Engineer: The binder covers an exposed strand of a Spongiibacteraceae thioesterase family protein, along with a neighboring helix and nearby loops.

The target sequence is: MARVSIDLPENFDFVSETPLLVSHINAGNHLGNDSVITLLNEARARFLVSRQVSESVPAPGLTIVNADLAVNYLSEAFYGESIGMEVSATSFHRCGFDLVYRLSEVESGRVVAIAKTAHLVIDPLAKRAADMPEAVRVALQGA

The starting minibinder, 69 residues long, is: MVIVKGDNFDDYFKKIREYAGKGELIIVKIPKELLSTEEGKKKFNELRKEARKLKIPNIYYQAIYPPIN

Predicted starting complex, target first:
């Protein structure tokens, strides 16, 4: 059975850590698959804060939207554990970029999930993709 | 928010200890070159463990590229 292929960089540009909360745990007593997406959203928000890029207004008259999501669920995680959330921006093109993620349990290094999201710079008045300003691309790359 | 930069890991250790308990978001900016070696990766892992021991609630780590020129 084929899985979605997600290419990870050799090294990630960003990491933060969060403890698992009771709200992340499903009836099977582990991190829920939906909660993984909640963690990806948190990881993205923290990454963008660290790059000083606003997702809602990255530049005057522009917004960033999420265009897709791919996740490989690799192991379970449990209440009482903390998750390291690694993020890098990759695959830059004229109007967008990808984020890649690795979620790992911090004590063991056990990989819980890997993921990829695609992002587009949008002119919300024109309702179409717009060129990514150079300042935004440079900020996302960690300059 | 507090931006932490340093020339070596001893600087980073000193600075996170200085800001521990103050409740601000700490963003640690580490030159990518420092993270490229096995020693650097080990020191980085130690730094993260220290932050956990200090119970720093809001700390993010990012690699930065060196300035051009």
């Amino acid at each position: 059975m084929a899985r979605v292929s997600i290419d990870l960089p050799e090294n990630f540009d960003f990491v933060s850590e969060t403890p698992l909360l009771v709200s992340h745990i499903n009836a099977g007593n582990h991190l829920g698959n939906d909660s993984v997406i909640t963690l990806l959203n948190e990881a993205r928000a923290r990454f963008l804060v660290s790059r000083q890029v606003s997702e809602s207004v990255p530049a005057p008259g522009l917004t960033i939207v999420n265009a897709d999501l791919a996740v490989n669920y690799l192991s379970e995680a449990f209440y009482g554990e903390s998750i390291g959330m690694e993020v890098s921006a990759t695959s830059f093109h004229r109007c967008g970029f990808d984020l890649v993620y690795r979620l790992s349990e911090v004590e063991s290094g056990r990989v819980v999930a890997i993921a990829k999201t695609a992002h587009l710079v949008i002119d919300p008045l024109a309702k179409r993709a717009a060129d990514m300003p150079e300042a935004v691309r440079v900020a996302l790359q960690g300059a | 928010m507090v931006i932490v930069k340093g020339d070596n890991f001893d600087d980073y250790f000193k600075k996170i200890r200085e800001y521990a308990g103050k409740g601000e978001l700490i963003i640690v900016k580490i030159p990518k070159e420092l993270l490229s070696t096995e020693e650097g990766k080990k020191k980085f892992n130690e730094l993260r463990k220290e932050a956990r021991k200090l119970k720093i609630p809001n700390i993010y780590y990012q690699a930065i590229y060196p300035p051009i020129n």

How do they meet?

Analyst: Every structure and binding effect here is computed, not measured. The binder's third strand pairs with the target strand, Tyr61 and Ala63 making backbone hydrogen bonds to target Val15 and Asp13. Binder Ile27, Tyr60 and Gln62 reach the target helix, while Lys32, Phe44, Arg48 and Arg52 meet the target strand from the binder's helices.

Engineer: Would Gly23→Asp + Ile64→Val outcompete the starting design?

Analyst: Yes, it is predicted to, and it becomes the current lead. Neither position holds a lasting contact with the target before or after, so the contacts don't explain the gain.

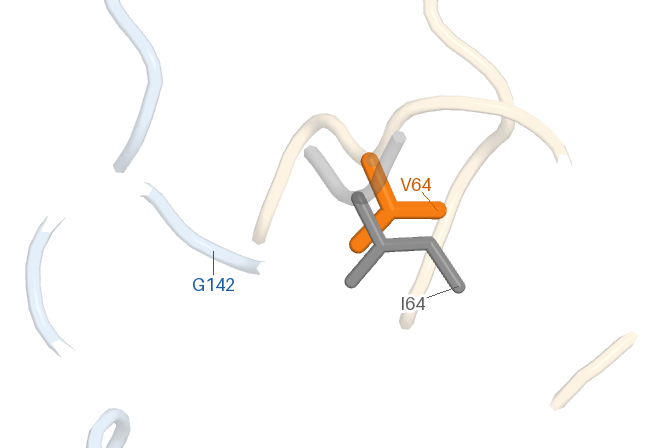
Ile64→Val near target Gly142, with the old side chain gray, the new one orange and the target blue. Only one of the repeated predictions is pictured each time, with dashes for its possible hydrogen bonds; only those that persist from model to model count as bonds in the text.

Engineer: Does Tyr60→Glu + Tyr61→Val make this a weaker binder?

Analyst: Yes, far weaker in the prediction, with no reliable placement on the target. Binder Tyr60 lies against target Phe14, Ser16 and Arg46, and Tyr61 against target Val15. Removing both rings probably strips away packing, but their effects can't be separated here.

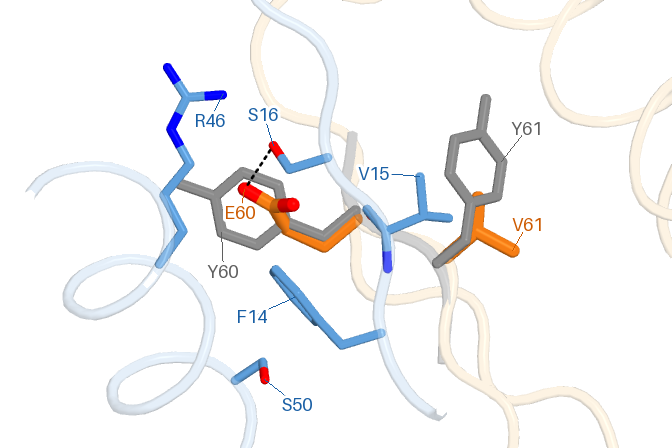
Tyr60→Glu + Tyr61→Val with target Phe14, Val15, Ser16 and Arg46.

Engineer: Give a verdict on Lys32→Arg + Tyr65→Asn: tighter, looser or the same?

Analyst: Tighter, as modelled, and both mutations carry forward. Arginine keeps the salt bridge to target Asp13, while binder loop position 65 goes from grazing target Gln141 to grazing Ala143. Neither small shift clearly accounts for the result.

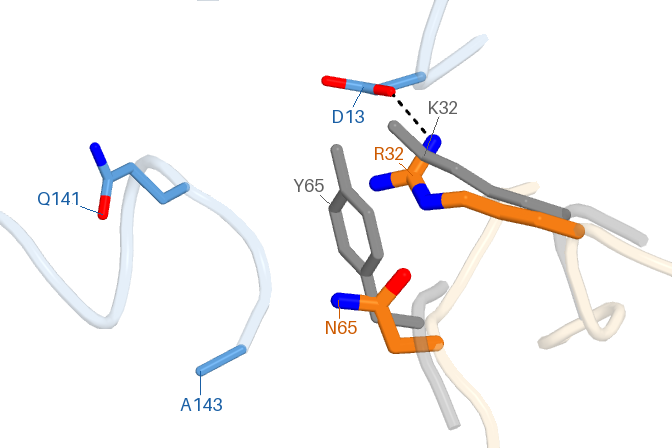
Lys32→Arg + Tyr65→Asn with target Asp13, Gln141 and Ala143.

Engineer: Does Arg48→Asn improve binding?

Analyst: No, predicted binding is much worse, and no dependable pose emerges. Binder Arg48 rests on target Val15 and forms a salt bridge with Glu17. Short, neutral asparagine probably supplies neither the reach nor the attraction.

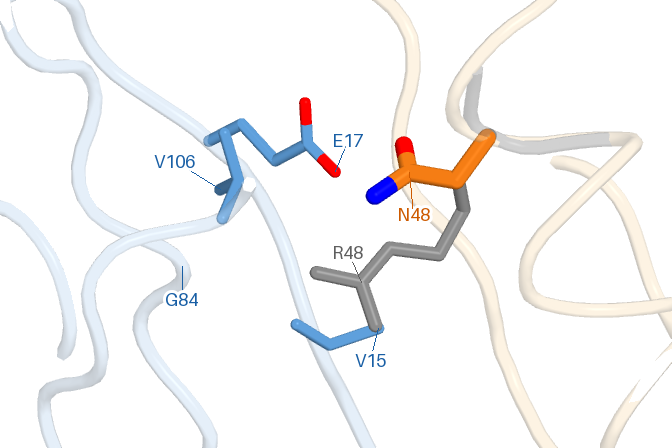
Arg48→Asn, laid onto the earlier design's pose, with target Val15 and Glu17.

Engineer: Does Tyr61→Ile + Ala63→Arg leave binding unchanged?

Analyst: No, computed binding falls sharply. The strand pairing survives, and Arg63 adds contacts with target Asn11 and Arg51, among other gains. But isoleucine loses the packing against target Val15, binder Gln62 loses a hydrogen bond to target Ser50, and binder Arg52 stops packing against target Glu17. Either mutation could be responsible.

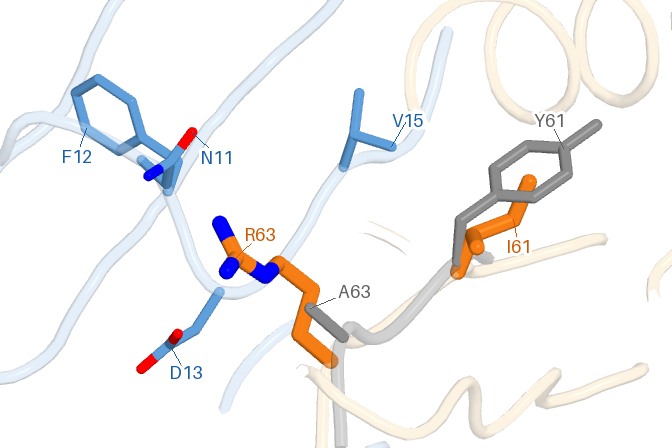
Tyr61→Ile + Ala63→Arg with target Asn11, Phe12, Asp13 and Val15.

Engineer: Would Ile27→Trp + Tyr60→Trp be a step backward?

Analyst: Yes, binding is expected to worsen. Both tryptophans keep the old contacts, and Trp60 also reaches target Val49. However, binder Arg48 leaves target Val15, and binder Gln62 loses its hydrogen bonding to target Ser50. The extra bulk may disturb the fit.

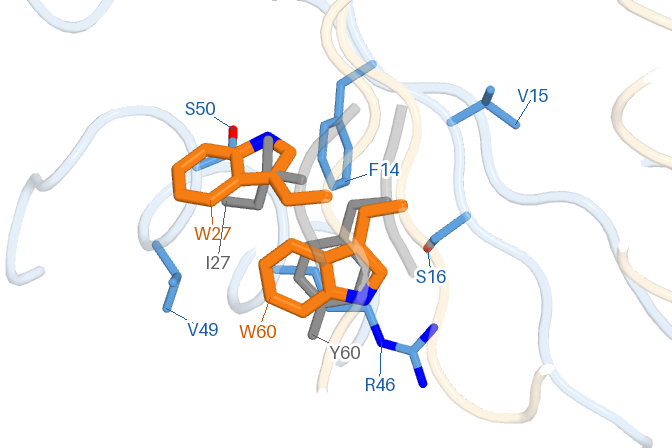
Ile27→Trp + Tyr60→Trp with target Phe14, Arg46, Val49 and Ser50.

Engineer: Would Tyr60→Leu outcompete the current lead?

Analyst: No, it is predicted to lose by a wide margin. Leucine keeps target Phe14 and Arg46 but misses Ser16, and binder Ile27 comes off target Ser50. Being hydrophobic seems insufficient here; a flat ring may cover this patch better.

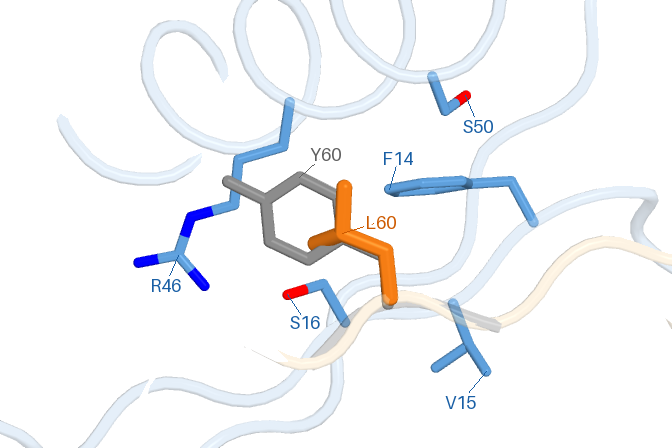
Tyr60→Leu with target Phe14, Ser16, Arg46 and Ser50.

Engineer: Is the binder weaker with Phe44→Gly + Tyr60→Phe?

Analyst: Yes, weaker in the model. Phe60 keeps tyrosine's partners, whereas Gly44 gives up target Val15. Glycine also tends to destabilize helices, so position 44 is the likelier cause, though this step doesn't isolate it.

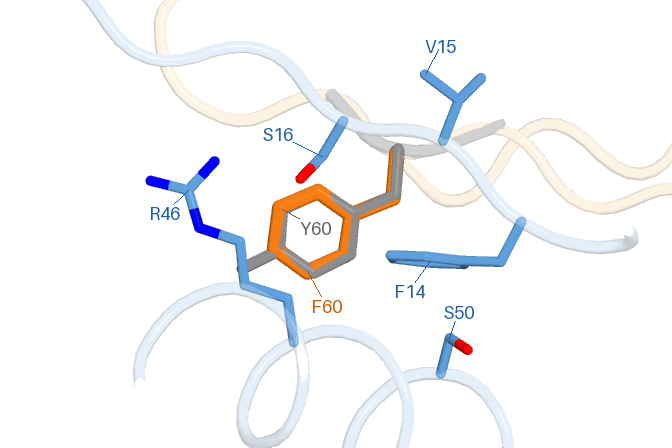
Tyr60→Phe with target Phe14, Ser16 and Arg46.

Engineer: What is the verdict on Phe44→Val + Ala63→Lys: tighter, looser or the same?

Analyst: Looser, by prediction. Lys63 keeps its contacts with target Asp13 and adds a hydrogen bond to the backbone of target Phe12, but Val44 no longer holds target Val15. That again suggests position 44 needs reach, although the lysine may contribute to the loss.

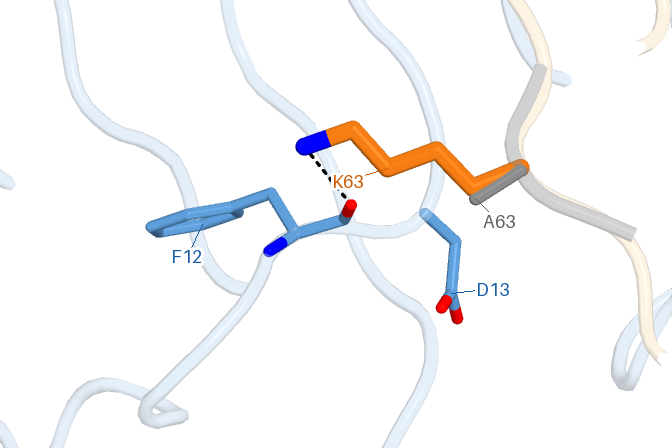
Ala63→Lys with target Phe12 and Asp13.

Engineer: Does Arg52→Asn improve binding?

Analyst: No, it makes computed binding far worse. Binder Arg52 forms salt bridges with target Glu17 and Glu107 and leans on Val106, all of which asparagine only brushes. Binder Lys49 picks up contacts with target Glu107, apparently too little to replace a long, positive side chain at this acidic patch.

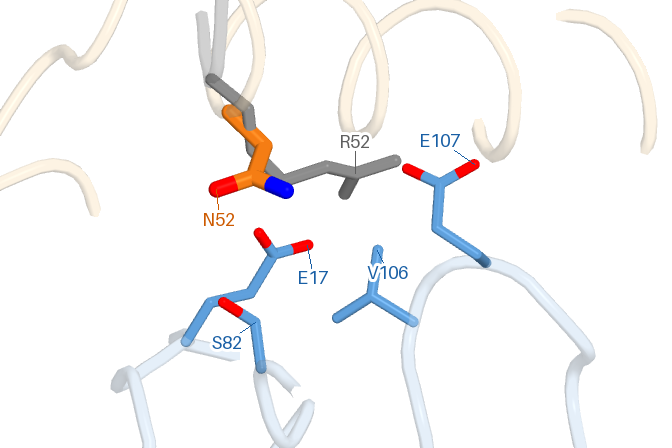
Arg52→Asn with target Glu17, Ser82, Val106 and Glu107.

Engineer: Does Arg48→Tyr leave binding unchanged?

Analyst: No, predicted binding drops steeply, and the binder's placement becomes uncertain. Tyrosine is large but cannot make the salt bridge to target Glu17. Since asparagine also fares badly, charge probably matters here.

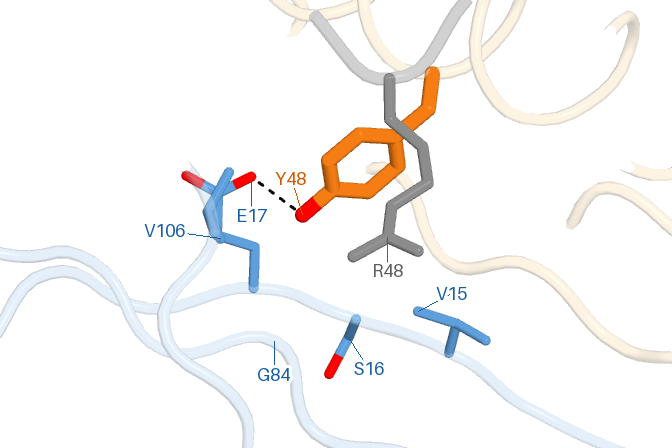
Arg48→Tyr with target Val15, Glu17 and Val106.

Engineer: Would Tyr60→Gln set the binder back?

Analyst: Yes, modelled binding worsens greatly. Glutamine keeps target Phe14 but loses Ser16 and Arg46, so a flexible polar chain seems a poor substitute for the ring's broad face.

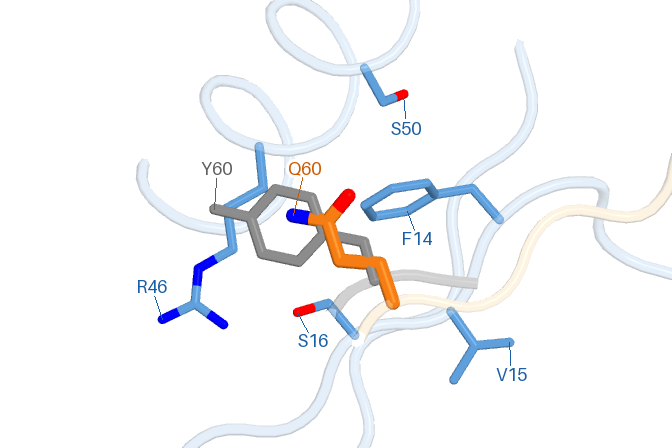
Tyr60→Gln with target Phe14, Ser16 and Arg46.

Engineer: Would Tyr60→Lys outcompete the current lead?

Analyst: No, it is expected to lose heavily, and it has no trustworthy pose. Lysine removes the ring and would bring a positive charge near target Arg46. Negative glutamate also fares badly, albeit in a double mutation, so lost packing is the simpler inference.

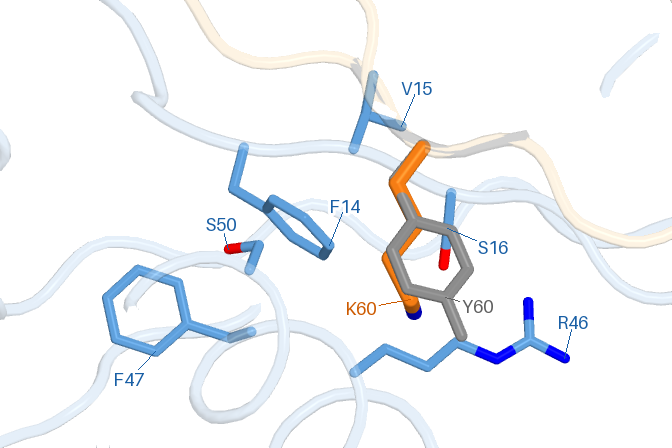
Tyr60→Lys, laid onto the earlier design's pose, with target Phe14, Ser16 and Arg46.

Engineer: Does Gln62→Ala make this a weaker binder?

Analyst: Not weaker; predicted stronger, in fact, and it becomes the current lead. Glutamine packs against target Phe14 and Ser50 and hydrogen bonds to Ser50, while alanine only skims them. In exchange, binder Ile27 reaches target Val49, binder Arg32 bonds to the backbone of target Gln141, and the backbone of binder Ala63 bonds to target Arg51. The smaller side chain may let the surfaces settle together.

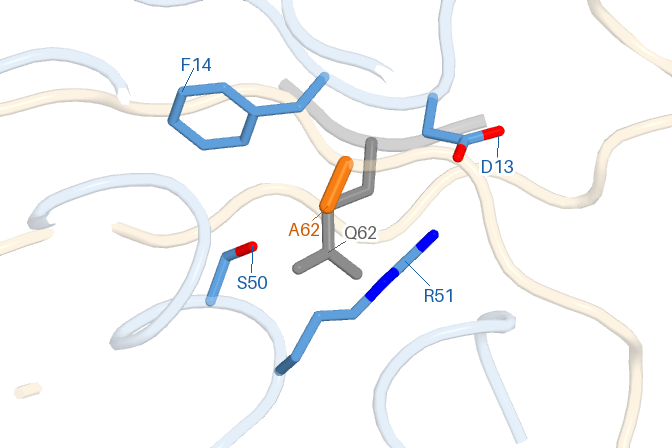
Gln62→Ala with target Asp13, Phe14, Ser50 and Arg51.

Engineer: Give a verdict on Tyr60→Phe alone: tighter, looser or the same?

Analyst: About the same, as computed, so the current lead keeps tyrosine. Phenylalanine still covers target Phe14, Ser16 and Arg46, suggesting the hydroxyl is dispensable. It also points to Gly44 as the problem in the earlier pair, though the lead has changed since.

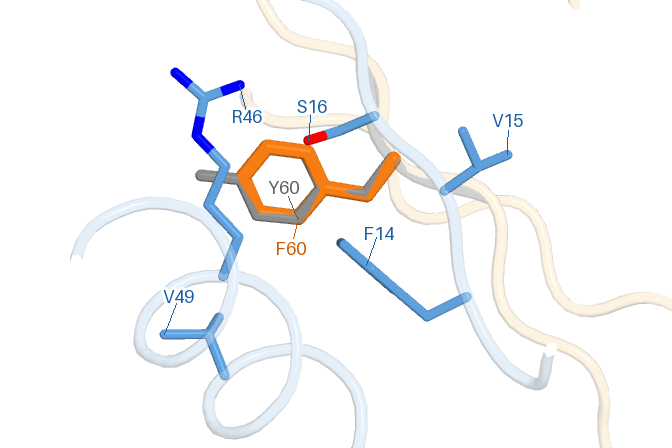
Tyr60→Phe with target Phe14, Ser16, Arg46 and Val49.

Engineer: Does Tyr60→Lys + Asn65→Tyr improve binding?

Analyst: No, predicted binding is far worse, with no credible bound arrangement. In the current lead, Asn65 makes a backbone hydrogen bond with target Gly142. Lysine in place of the ring at 60 is already very damaging alone, so the effect of restoring Tyr65 is unclear.

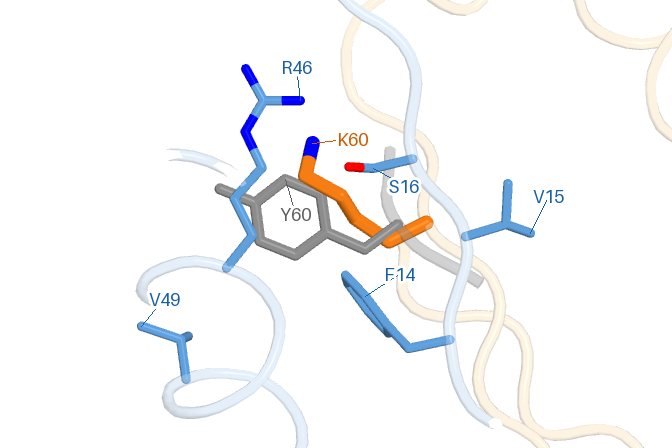
Tyr60→Lys with target Phe14, Ser16 and Arg46.

Engineer: Which design comes out best overall?

Analyst: The one carrying Gly23→Asp + Lys32→Arg + Gln62→Ala + Ile64→Val + Tyr65→Asn. It is predicted to bind far better than the start, with a confidently modelled interface.

Its sequence is: MVIVKGDNFDDYFKKIREYAGKDELIIVKIPRELLSTEEGKKKFNELRKEARKLKIPNIYYAAVNPPIN

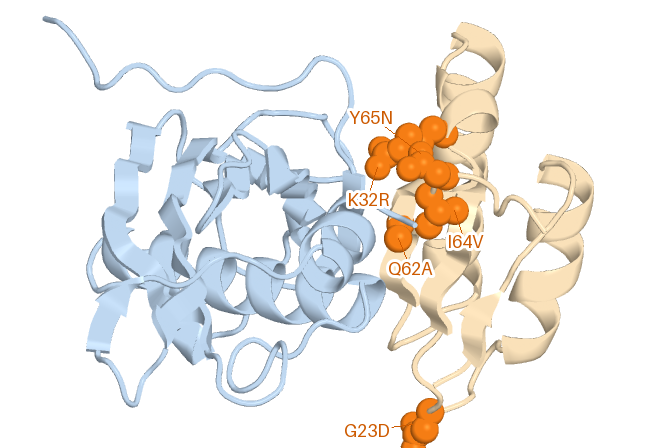
The final complex, with the target pale blue, the binder pale orange and side chains that differ from the start as orange spheres.

Engineer: What does this target want from a binder?

Analyst: The predictions favor a strand that pairs with target Asp13 and Val15 through binder Ala63 and Tyr61. Binder position 60 suits tyrosine or phenylalanine, covering target Phe14, Ser16 and Arg46, and position 62 suits small alanine over glutamine. On the binder's helix, they favor Phe44 against target Val15, and arginines at 48 and 52 facing the acidic patch of target Glu17 and Glu107. Binder Arg32 with Asn65, and Asp23 with Val64, are supported only as pairs.

They disfavor nonaromatic residues at binder position 60 and neutral replacements at 48 or 52. Less certainly, because the mutations come in combination, they disfavor shrinking 44 or 61, long basic side chains at 63, and tryptophans at both 27 and 60.